Researcher: How does this antibody Fv sit on its target, a dihydroneopterin aldolase from Oceanospirillales?

Target: MTPGHDSRDRIVIRNLQVPTLIGVYDFEREALQTLRMDLTLYTDIRAAGRSDDLADTLNYAAIAEAVVAFGAEARYELLEAFAEALCAELLVRFTADRLDMVLYKDGCIPGARGAELHLTRHRGGQADDRTEN

Starting design: VH: DVQLQESGPSLVKPSQTLSLTCSVTGDSVSFGYWSWIRKFPGNRLEYMGYVSYDGSTYYNPSLKSRISITRDTSKNQYYLDLNSVTTEDTATYYCANGSLGYWGQGTLVTVSA VL: DIVLTQSPATLSVTPGNSVSLSCRASQSIENFLHWYQQKSHESPRLLIKYSSVLESGIPSRFRGRGRGTRFRLSINSVETEDFGMYFCQQWLLKSRTFGGGTKLEIK

Structure prediction before any mutation:
């Protein structure tokens, strides 16, 4: 089943554009801003590499669509709250063991490219609590 | 909190266009996705389509030549137009948000001569 | 097109007993399946999202399971307010469809 699995196997989605309502200022609550996102989803890719079958891997098109849809529905003020909620959602919806996320909020600091947030979350008991009960 | 309310005619003649309005409060149609669903006699639900934050749409293929979903961000409303109706379009029509977690109360539309 | 088939069409149960409702997809939808309850003269109410995540405010006697093409909704110790229609609904990418429904009625 998992003998020889390289725990570093992963699918990376880079520079995903995510329109969302984000920020605390009045002008930020009146129009969407586009966050940029890098996602890394750790998963065993060996079965898909052998079968050439989409059913054996993470569907990165479905992941990207889920992220964009999440962003369109989200109304968070803090980047941290957005990131926490999105990571929790993705780990429930997809079978990745670990998710690394980098969010970029460009142009929010005068003289800087912007702010960025890095986080890592693992699929754990919180996401799987219902199956135990 | 978020509330949706359908309005429009309760009776439409065959071959005419069914036009409904959804008024949204507690959220903005400029963000997210905004859906129309209908429930036929006999309790079958059909997802009709949505309009998104950028004005793009998805329509159920069974309706694709007859349906239009649009929005007016200044009024915070979105609309359903269903062309060339027949008696088989008689249903209760619901508006709902993208996650289908918030629904309007529904409006019964009867298509009859 | 993704078709959702619910069974049984009608399920009769005595309050206090437990039931399980089935939903089958014509192709894999991962866990992108949601469950709704609709009582007479009411709008549908979301019970469970993503196959197994209980919506806020929904009693813990409701549980969802499944992935791929086979899904189940369980109600442990059915209460009188649980009678009504139950629908599964999928949304993979842009496509969204409902199952035909299961009527839960008093035995």
């Amino acid at each position: 089943m998992t003998p020889g699995h390289d725990s570093r196997d992963r699918i990376v989605i880079r520079n995903l554009q995510v329109p969302t309502l984000i920020g605390v200022y009045d002008f930020e609550r009146e129009a969407l801003q586009t966050l940029r996102m890098d996602l890394t989803l750790y998963t065993d890719i060996r079965a898909a590499g052998r079968s050439d079958d989409l059913a054996d891997t993470l569907n990165y098109a479905a992941i990207a669509e889920a992220v964009v849809a999440f962003g369109a529905e989200a109304r968070y003020e803090l980047l941290e709250a957005f990131a926490e909620a999105l990571c929790a959602e993705l780990l429930v919806r997809f079978t990745a063991d670990r998710l690394d996320m980098v969010l970029y909020k460009d142009g929010c600091i005068p003289g800087a490219r912007g702010a960025e947030l890095h986080l890592t979350r693992h699929r754990g008991g919180q996401a799987d609590d219902r199956t135990e009960n | 909190d978020v509330q949706l309310q359908e309005s429009g005619p309760s009776l439409v003649k065959p071959s005419q266009t069914l036009s409904l309005t959804c008024s949204v409060t507690g959220d903005s149609v400029s963000f997210g996705y905004w859906s129309w669903i209908r429930k036929f006699p006999g309790n079958r639900l059909e997802y009709m389509g949505y309009v998104s934050y950028d004005g793009s749409t998805y329509y159920n293929p069974s309706l694709k030549s007859r349906i239009s979903i649009t929005r007016d961000t200044s009024k915070n409303q979105y609309y359903l137009d269903l062309n060339s109706v027949t008696t088989e379009d008689t249903a209760t029509y619901y508006c709902a948000n993208g996650s289908l977690g918030y629904w309007g109360q529904g409006t019964l539309v009867t298509v009859s001569a | 097109d993704i078709v959702l088939t619910q069974s049984p069409a009608t399920l009769s149960v005595t309050p206090g007993n437990s039931v399980s409702l089935s939903c089958r997809a014509s192709q894999s939808i991962e866990n992108f399946l949601h469950w709704y309850q609709q009582k007479s003269h009411e709008s549908p109410r979301l019970l469970i999202k993503y196959s197994s995540v209980l919506e806020s405010g929904i009693p813990s006697r409701f549980r969802g399971r499944g992935r791929g093409t086979r899904f189940r909704l369980s109600i442990n110790s059915v209460e009188t307010e649980d009678f009504g229609m139950y629908f599964c609904q999928q949304w993979l990418l842009k496509s969204r469809t409902f199952g035909g429904g299961t009527k839960l009625e008093i035995k």

Modeller: All structures and binding outcomes here are computer predictions, not measurements. Numbering is sequential along each chain, heavy (HC) and light (LC).

HC Phe31 rests against target Leu21, Ala31, Leu32 and Arg75, while HC Asp27 forms a salt bridge with that arginine. The backbones of HC Gly32 and Tyr33 hydrogen-bond to target Ala72 and Glu73, and HC Tyr53 covers target Pro19, Leu32 and Ala72. LC Asn31, Phe32, Tyr50 and Val53 gather around target Val92 and Arg93, and LC Leu93 and Lys94 reach target Ala62 and Glu65.

Researcher: Can you help me understand how LC S52F affects recognition of the target?

Modeller: Predicted recognition improves. This CDR-L2 serine has no stable contact, whereas phenylalanine grazes target Val92, and LC Arg65 gains a salt bridge to target Glu132. The ring may extend the hydrophobic contact on that helix. This mutant becomes the parent sequence.

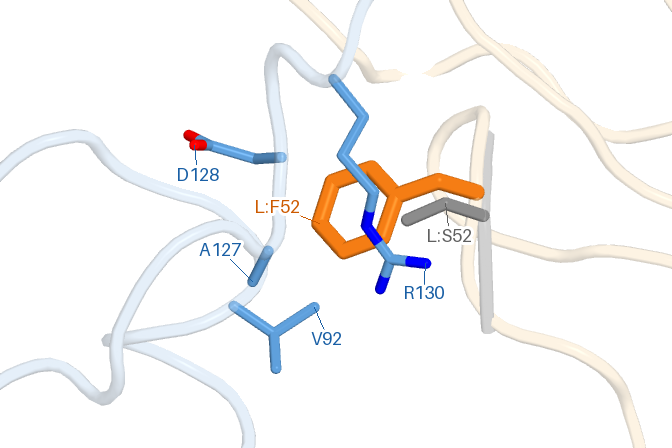
LC S52F near target Val92 and Arg130, with the old side chain gray, the new one orange and target residues blue. Throughout, dashed lines are the polar contacts of just the one model drawn; only those that persist from model to model count as bonds in the text.

Researcher: Predict the consequence of HC F31I with HC W34E for target engagement.

Modeller: Probably far weaker engagement, with no reliable pose. In CDR-H1, isoleucine may fill the patch around target Leu21 and Leu32 less well than the ring. HC Trp34 has no lasting target contact, but a charge there could disturb the antibody's own packing. Either could be responsible, and both are dropped.

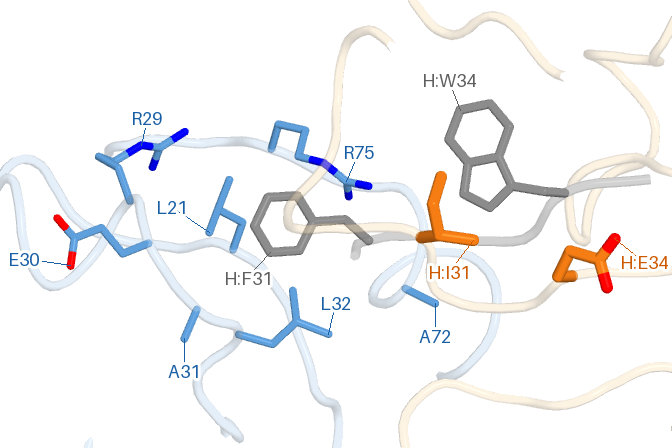
HC F31I and W34E, with target Leu21, Ala31, Leu32 and Arg75.

Researcher: Before I put LC E30V on the order sheet, does it hurt binding?

Modeller: Yes, predicted binding suffers, so glutamate stays. Neither residue holds a contact with the target from this CDR-L1 position, so the contacts don't explain the loss.

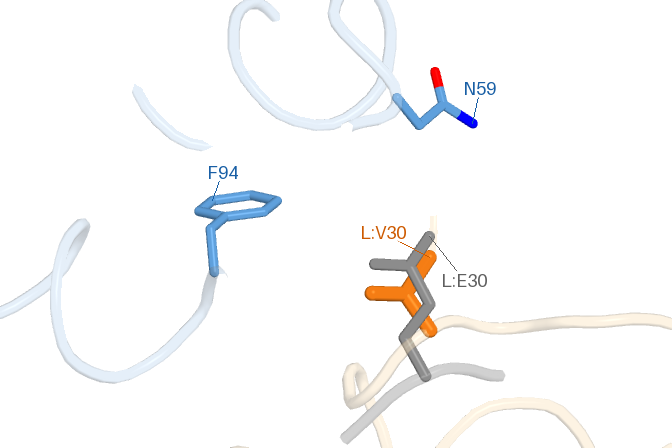
LC E30V, with target Asn59 and Phe94.

Researcher: Hypothetically, would HC G98S make binding worse or better?

Modeller: Much worse, by prediction, and the mutant can't be placed with confidence. This CDR-H3 glycine only brushes target Glu73. It may permit a loop shape that other residues adopt less easily, and it stays.

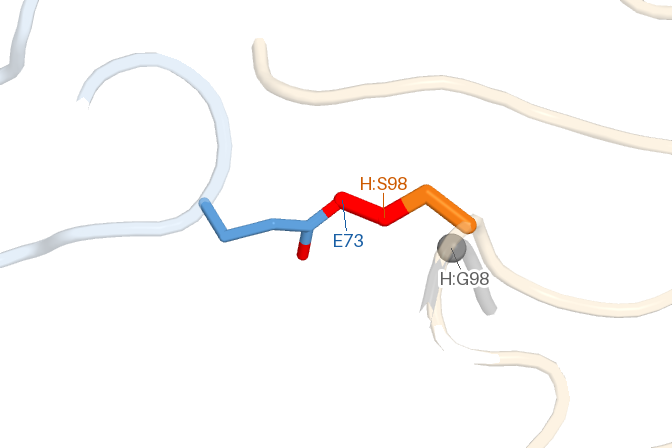
HC G98S, with target Glu73.

Researcher: Does the binder bind better with HC S28G and LC L93H?

Modeller: No, it is predicted to bind worse, and its pose is uncertain. HC Ser28 lightly touches target Arg75, and LC Leu93, in CDR-L3, leans on target Ala62. Glycine might loosen CDR-H1, or polar histidine might suit the alanine poorly. Neither is kept.

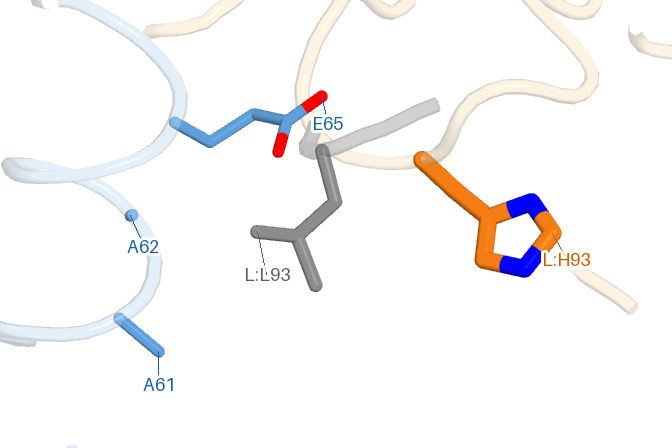
LC L93H laid onto the parent sequence's pose, with target Ala61, Ala62 and Glu65.

Researcher: What happens to binding in the LC Y50W mutant?

Modeller: It is expected to go up. The CDR-L2 tyrosine hydrogen-bonds to target Glu89 and Arg93 and lies against both, as well as Val92. Tryptophan gives up those bonds and packs against Val92 and Arg93. I infer that a broader aromatic face is worth more on this helix than the hydroxyl. This is the new parent sequence.

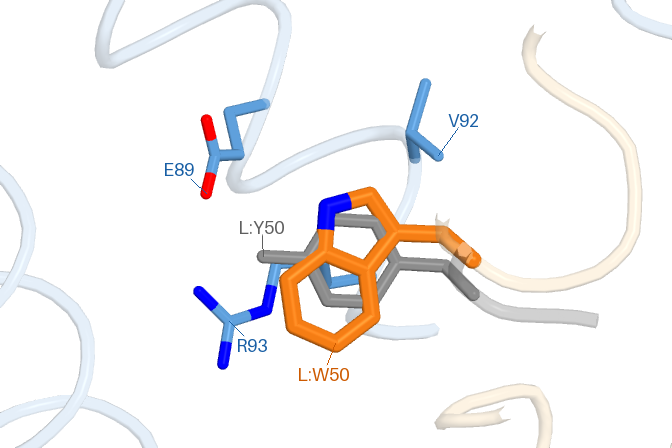
LC Y50W, with target Glu89, Val92 and Arg93.

Researcher: I wonder how HC Y53K affects recognition.

Modeller: Modelled recognition suffers badly, and no dependable pose emerges. The CDR-H2 tyrosine covers target Pro19, Leu32 and Ala72, all nonpolar. A flexible, charged lysine is probably a poor match for that surface, so tyrosine remains.

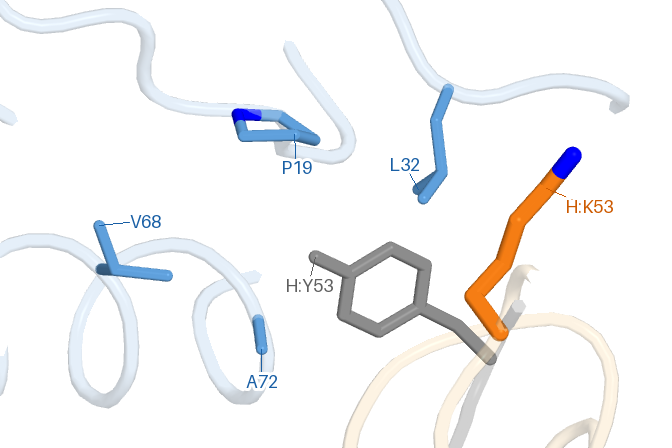
HC Y53K, with target Pro19, Leu32, Val68 and Ala72.

Researcher: What do you predict for engagement with HC S30R and LC F32E?

Modeller: Probably stronger engagement. HC Ser30 just reaches target Leu32, whereas arginine forms a salt bridge with target Glu30 and hydrogen-bonds to its backbone. HC Phe31 also gains contact with that glutamate. In CDR-L1, glutamate trades phenylalanine's packing against target Arg93 and Phe94 for a salt bridge to Arg93. Each supplies a complementary charge, though their shares can't be separated. Both enter the parent sequence.

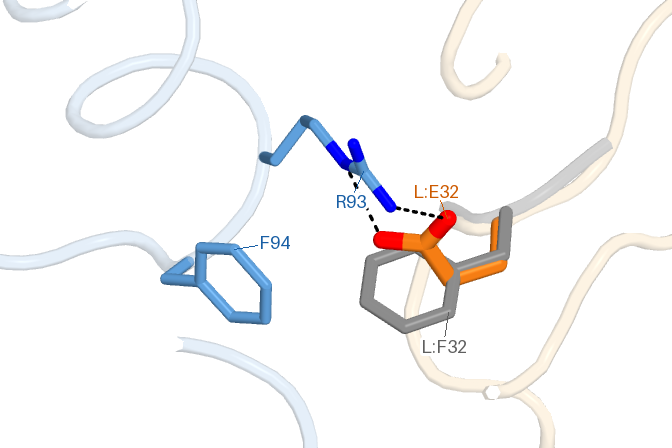
LC F32E, with target Arg93 and Phe94.

Researcher: Before I order HC G32W with LC E32D, do they hurt binding?

Modeller: Yes, predicted binding falls sharply, leaving no trustworthy pose. HC Gly32 bonds backbone to backbone with target Ala72, an approach that tryptophan could crowd. The shorter LC aspartate may also struggle to reach target Arg93. The parent sequence stands.

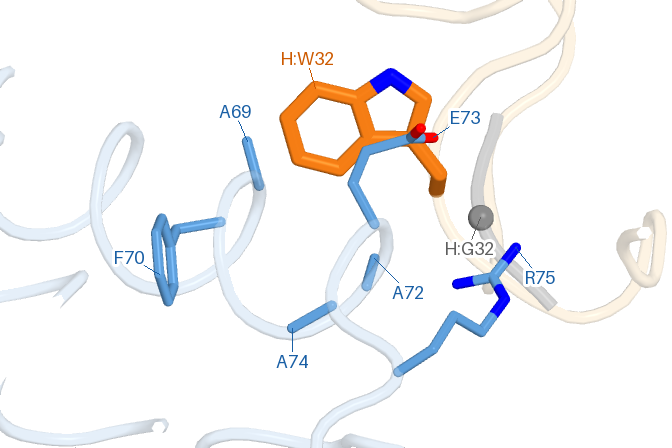
HC G32W laid onto the parent sequence's pose, with target Ala69, Ala72, Glu73 and Arg75.

Researcher: Would LC N31F with LC F52W make binding worse or better?

Modeller: Better, according to the prediction. LC Asn31 hydrogen-bonds to the backbone of target Val92 and Arg93 and packs against that arginine. Phenylalanine loses the bonds but lies against both Arg93 and Arg130. LC Trp52 meets target Val92 and Arg130, as Phe52 does in the parent sequence, while LC Leu93 loses target Ala62. Aromatic faces suit arginine's flat, charged end, which may explain the joint gain. Both replacements carry forward.

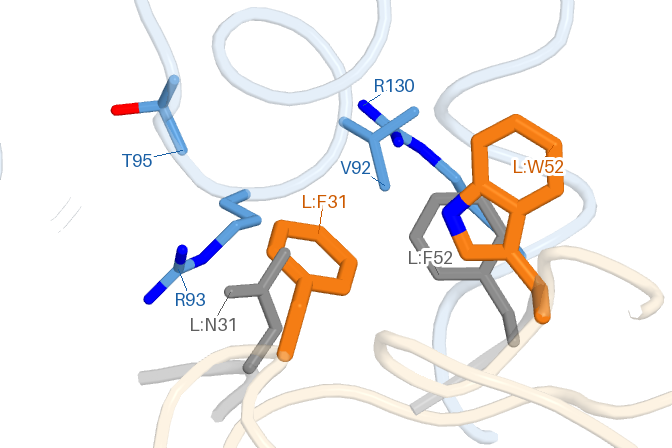
LC N31F and F52W, with target Val92, Arg93, Thr95 and Arg130.

Researcher: Is binding better with HC R30S and HC Y33F?

Modeller: No, it is computed to be about the same. Serine loses arginine's hydrogen bond to the target Glu30 backbone, and LC Arg70 loses contact with target Glu132. HC Phe33 keeps tyrosine's packing on target Ala69, Ala72 and Glu73, along with its backbone bond. Unless the effects cancel, neither the arginine nor the hydroxyl is essential. The parent sequence is unchanged.

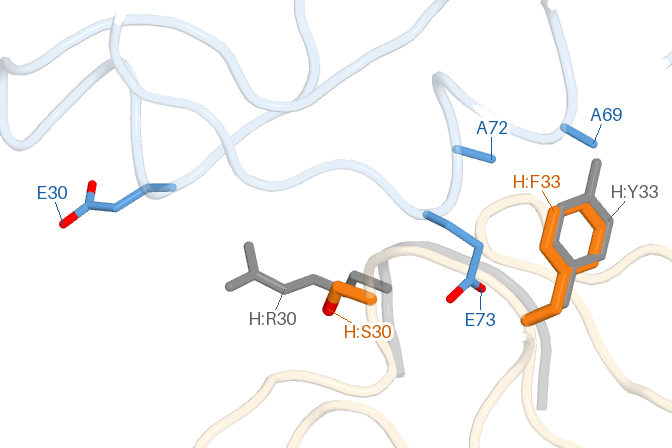
HC R30S and Y33F, with target Glu30, Ala69, Ala72 and Glu73.

Researcher: What happens to binding with HC S28R and HC Y33T?

Modeller: The prediction is that it stays put. In place of serine's light touch on target Arg75, HC Arg28 bonds to the target Arg29 backbone and pairs with Glu30. HC Thr33 loses the ring's packing but keeps the backbone bond to target Glu73 and adds another hydrogen bond to it. New polar contacts may offset lost packing. Neither is adopted.

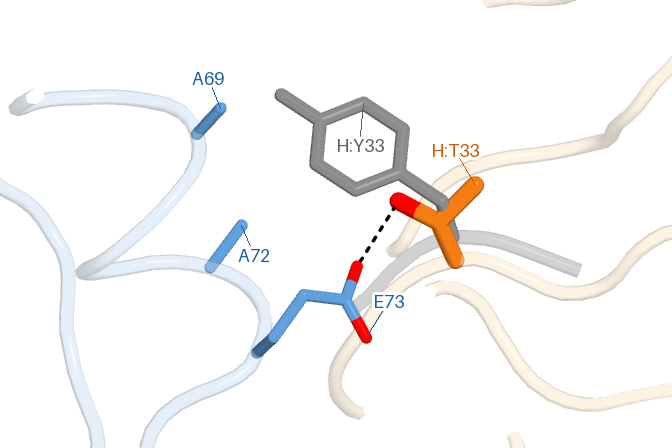
HC Y33T, with target Ala69, Ala72 and Glu73.

Researcher: Could you explain the effect of HC S28Q on recognition?

Modeller: Predicted recognition looks essentially the same. Glutamine skims target Arg29 and Glu30 as well as Arg75, and LC Arg70 leaves target Glu132. Such glancing contacts seem to add little, so serine stays.

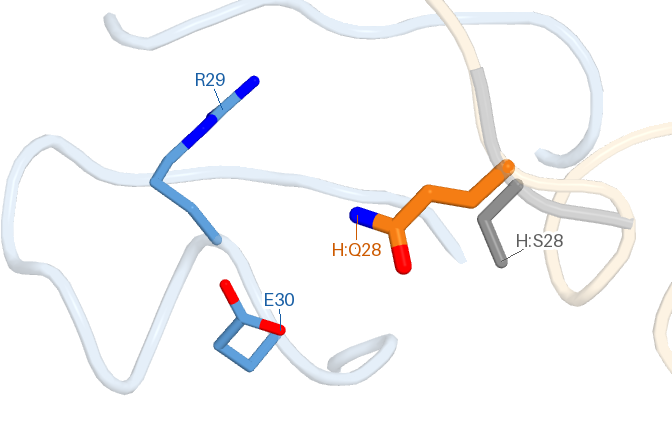
HC S28Q, with target Arg29 and Glu30.

Researcher: Predict engagement for HC G32Q with LC F31Y.

Modeller: Probably much weaker. HC Gln32 presses on target Glu73 but loses glycine's backbone bond to Ala72. HC Tyr33 loses its hold on target Glu73, and HC Phe31 its contact with target Glu30. LC Tyr31 only grazes the arginines that phenylalanine packs against. HC Ser99 gains bonds to target Glu73, and LC Arg67 meets target Thr95, apparently without compensating. Both chains seem less well seated, and neither replacement is kept.

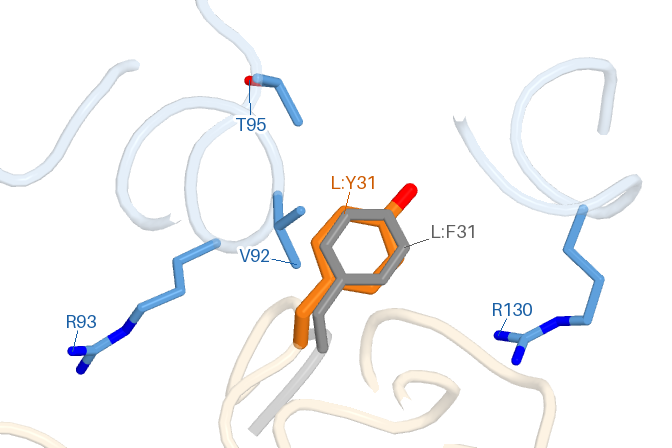
LC F31Y, with target Val92, Arg93, Thr95 and Arg130.

Researcher: If I order HC G98H with LC F31W, does binding suffer?

Modeller: Yes, modelled binding drops. HC His98 packs against target Glu73, which glycine only brushes. LC Trp31 keeps both arginine contacts, adds target Thr131 and hydrogen-bonds to Thr95. LC Arg67, Leu93 and Lys94 gain contacts too, so the contacts don't account for the decline. Losing the glycine is a suspect, given HC G98S, although the smaller serine fares worse, so bulk alone is no explanation. The parent sequence stays.

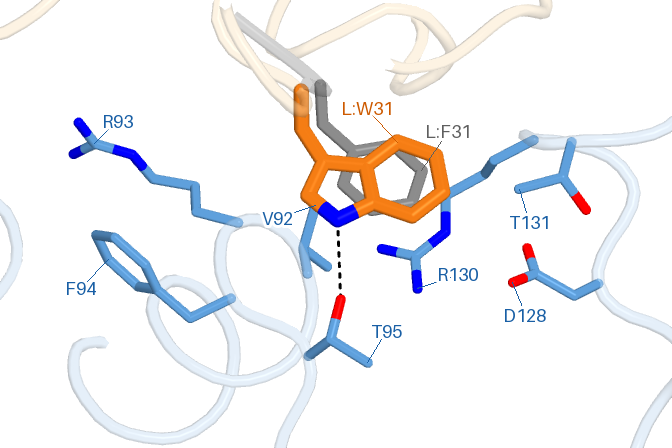
LC F31W, with target Arg93, Thr95, Arg130 and Thr131.

Researcher: Hypothetically, is binding worse or better with HC G32S and HC S99A?

Modeller: Worse, as predicted. HC Ser32 keeps the backbone bond to target Ala72 and adds a hydrogen bond to Glu73, but HC Tyr33 no longer packs on that glutamate. HC Ala99, like serine, hardly touches it. LC Arg67 and Leu93 pick up target Thr95 and Ala62. Even a small side chain at HC position 32 may unsettle its neighbour, though the pairing leaves that uncertain. Both are set aside.

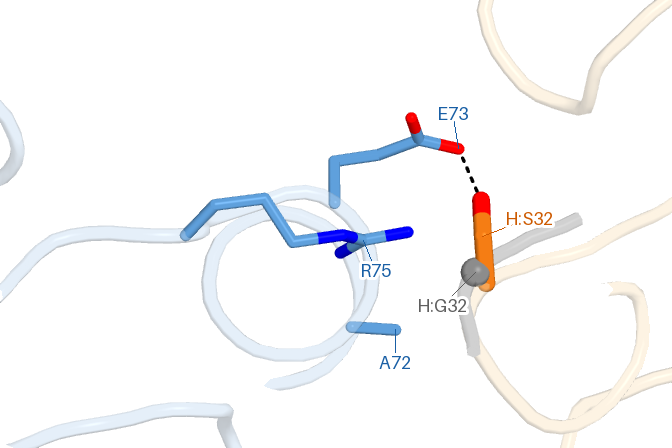
HC G32S, with target Ala72, Glu73 and Arg75.

Researcher: Does it bind better with HC Y33S and HC N97L?

Modeller: No, worse binding is expected. Like threonine, HC Ser33 hydrogen-bonds to target Glu73 but gives up the ring's packing. HC Leu97 grazes that glutamate just as asparagine does, and LC Arg70 loses target Glu132. The lost packing may go uncompensated here, or leucine may disturb CDR-H3. Neither is retained.

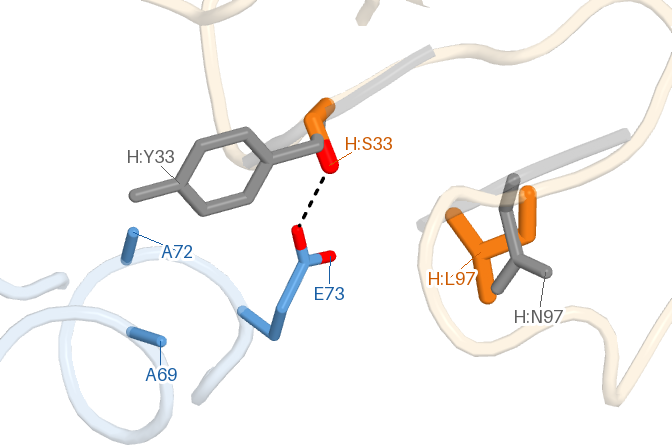
HC Y33S and N97L, with target Ala69, Ala72 and Glu73.

Researcher: Which design comes out best, and what does this target want?

Modeller: The best carries HC S30R and LC N31F, F32E, Y50W and S52W. Its predicted binding is far better than the starting design's, and its modelled interface is confident.

Final design: VH: DVQLQESGPSLVKPSQTLSLTCSVTGDSVRFGYWSWIRKFPGNRLEYMGYVSYDGSTYYNPSLKSRISITRDTSKNQYYLDLNSVTTEDTATYYCANGSLGYWGQGTLVTVSA VL: DIVLTQSPATLSVTPGNSVSLSCRASQSIEFELHWYQQKSHESPRLLIKWSWVLESGIPSRFRGRGRGTRFRLSINSVETEDFGMYFCQQWLLKSRTFGGGTKLEIK

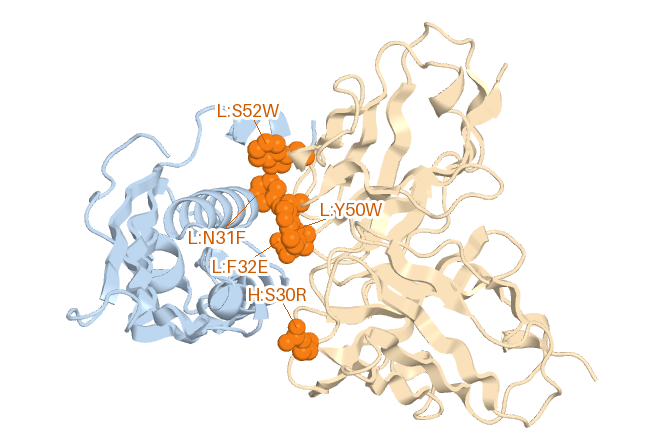
The final complex, with the target pale blue, the binder pale orange and side chains that differ from the start as orange spheres.

Modeller: The predictions favor aromatic faces at LC positions 31, 50 and 52, around target Val92, Arg93 and Arg130, even at the cost of hydrogen bonds. They also favor glutamate at LC position 32, opposite target Arg93. Support is clearest for LC Trp50 and a ring at LC position 52, each introduced alone.

On the other chain, they favor keeping HC Phe31 and Tyr53 on the nonpolar patch around target Leu32, and every mutant retains HC Asp27, the parent sequence's partner for target Arg75. HC Gly32 and Tyr33 supply backbone bonds to target Ala72 and Glu73. HC positions 28, 30 and 33 tolerate some variation.

They argue against lysine at HC position 53, valine at LC position 30, and replacing HC Gly98 or Gly32, although Gly32 only ever changes alongside another residue. Extra contacts alone do not reliably improve predicted binding.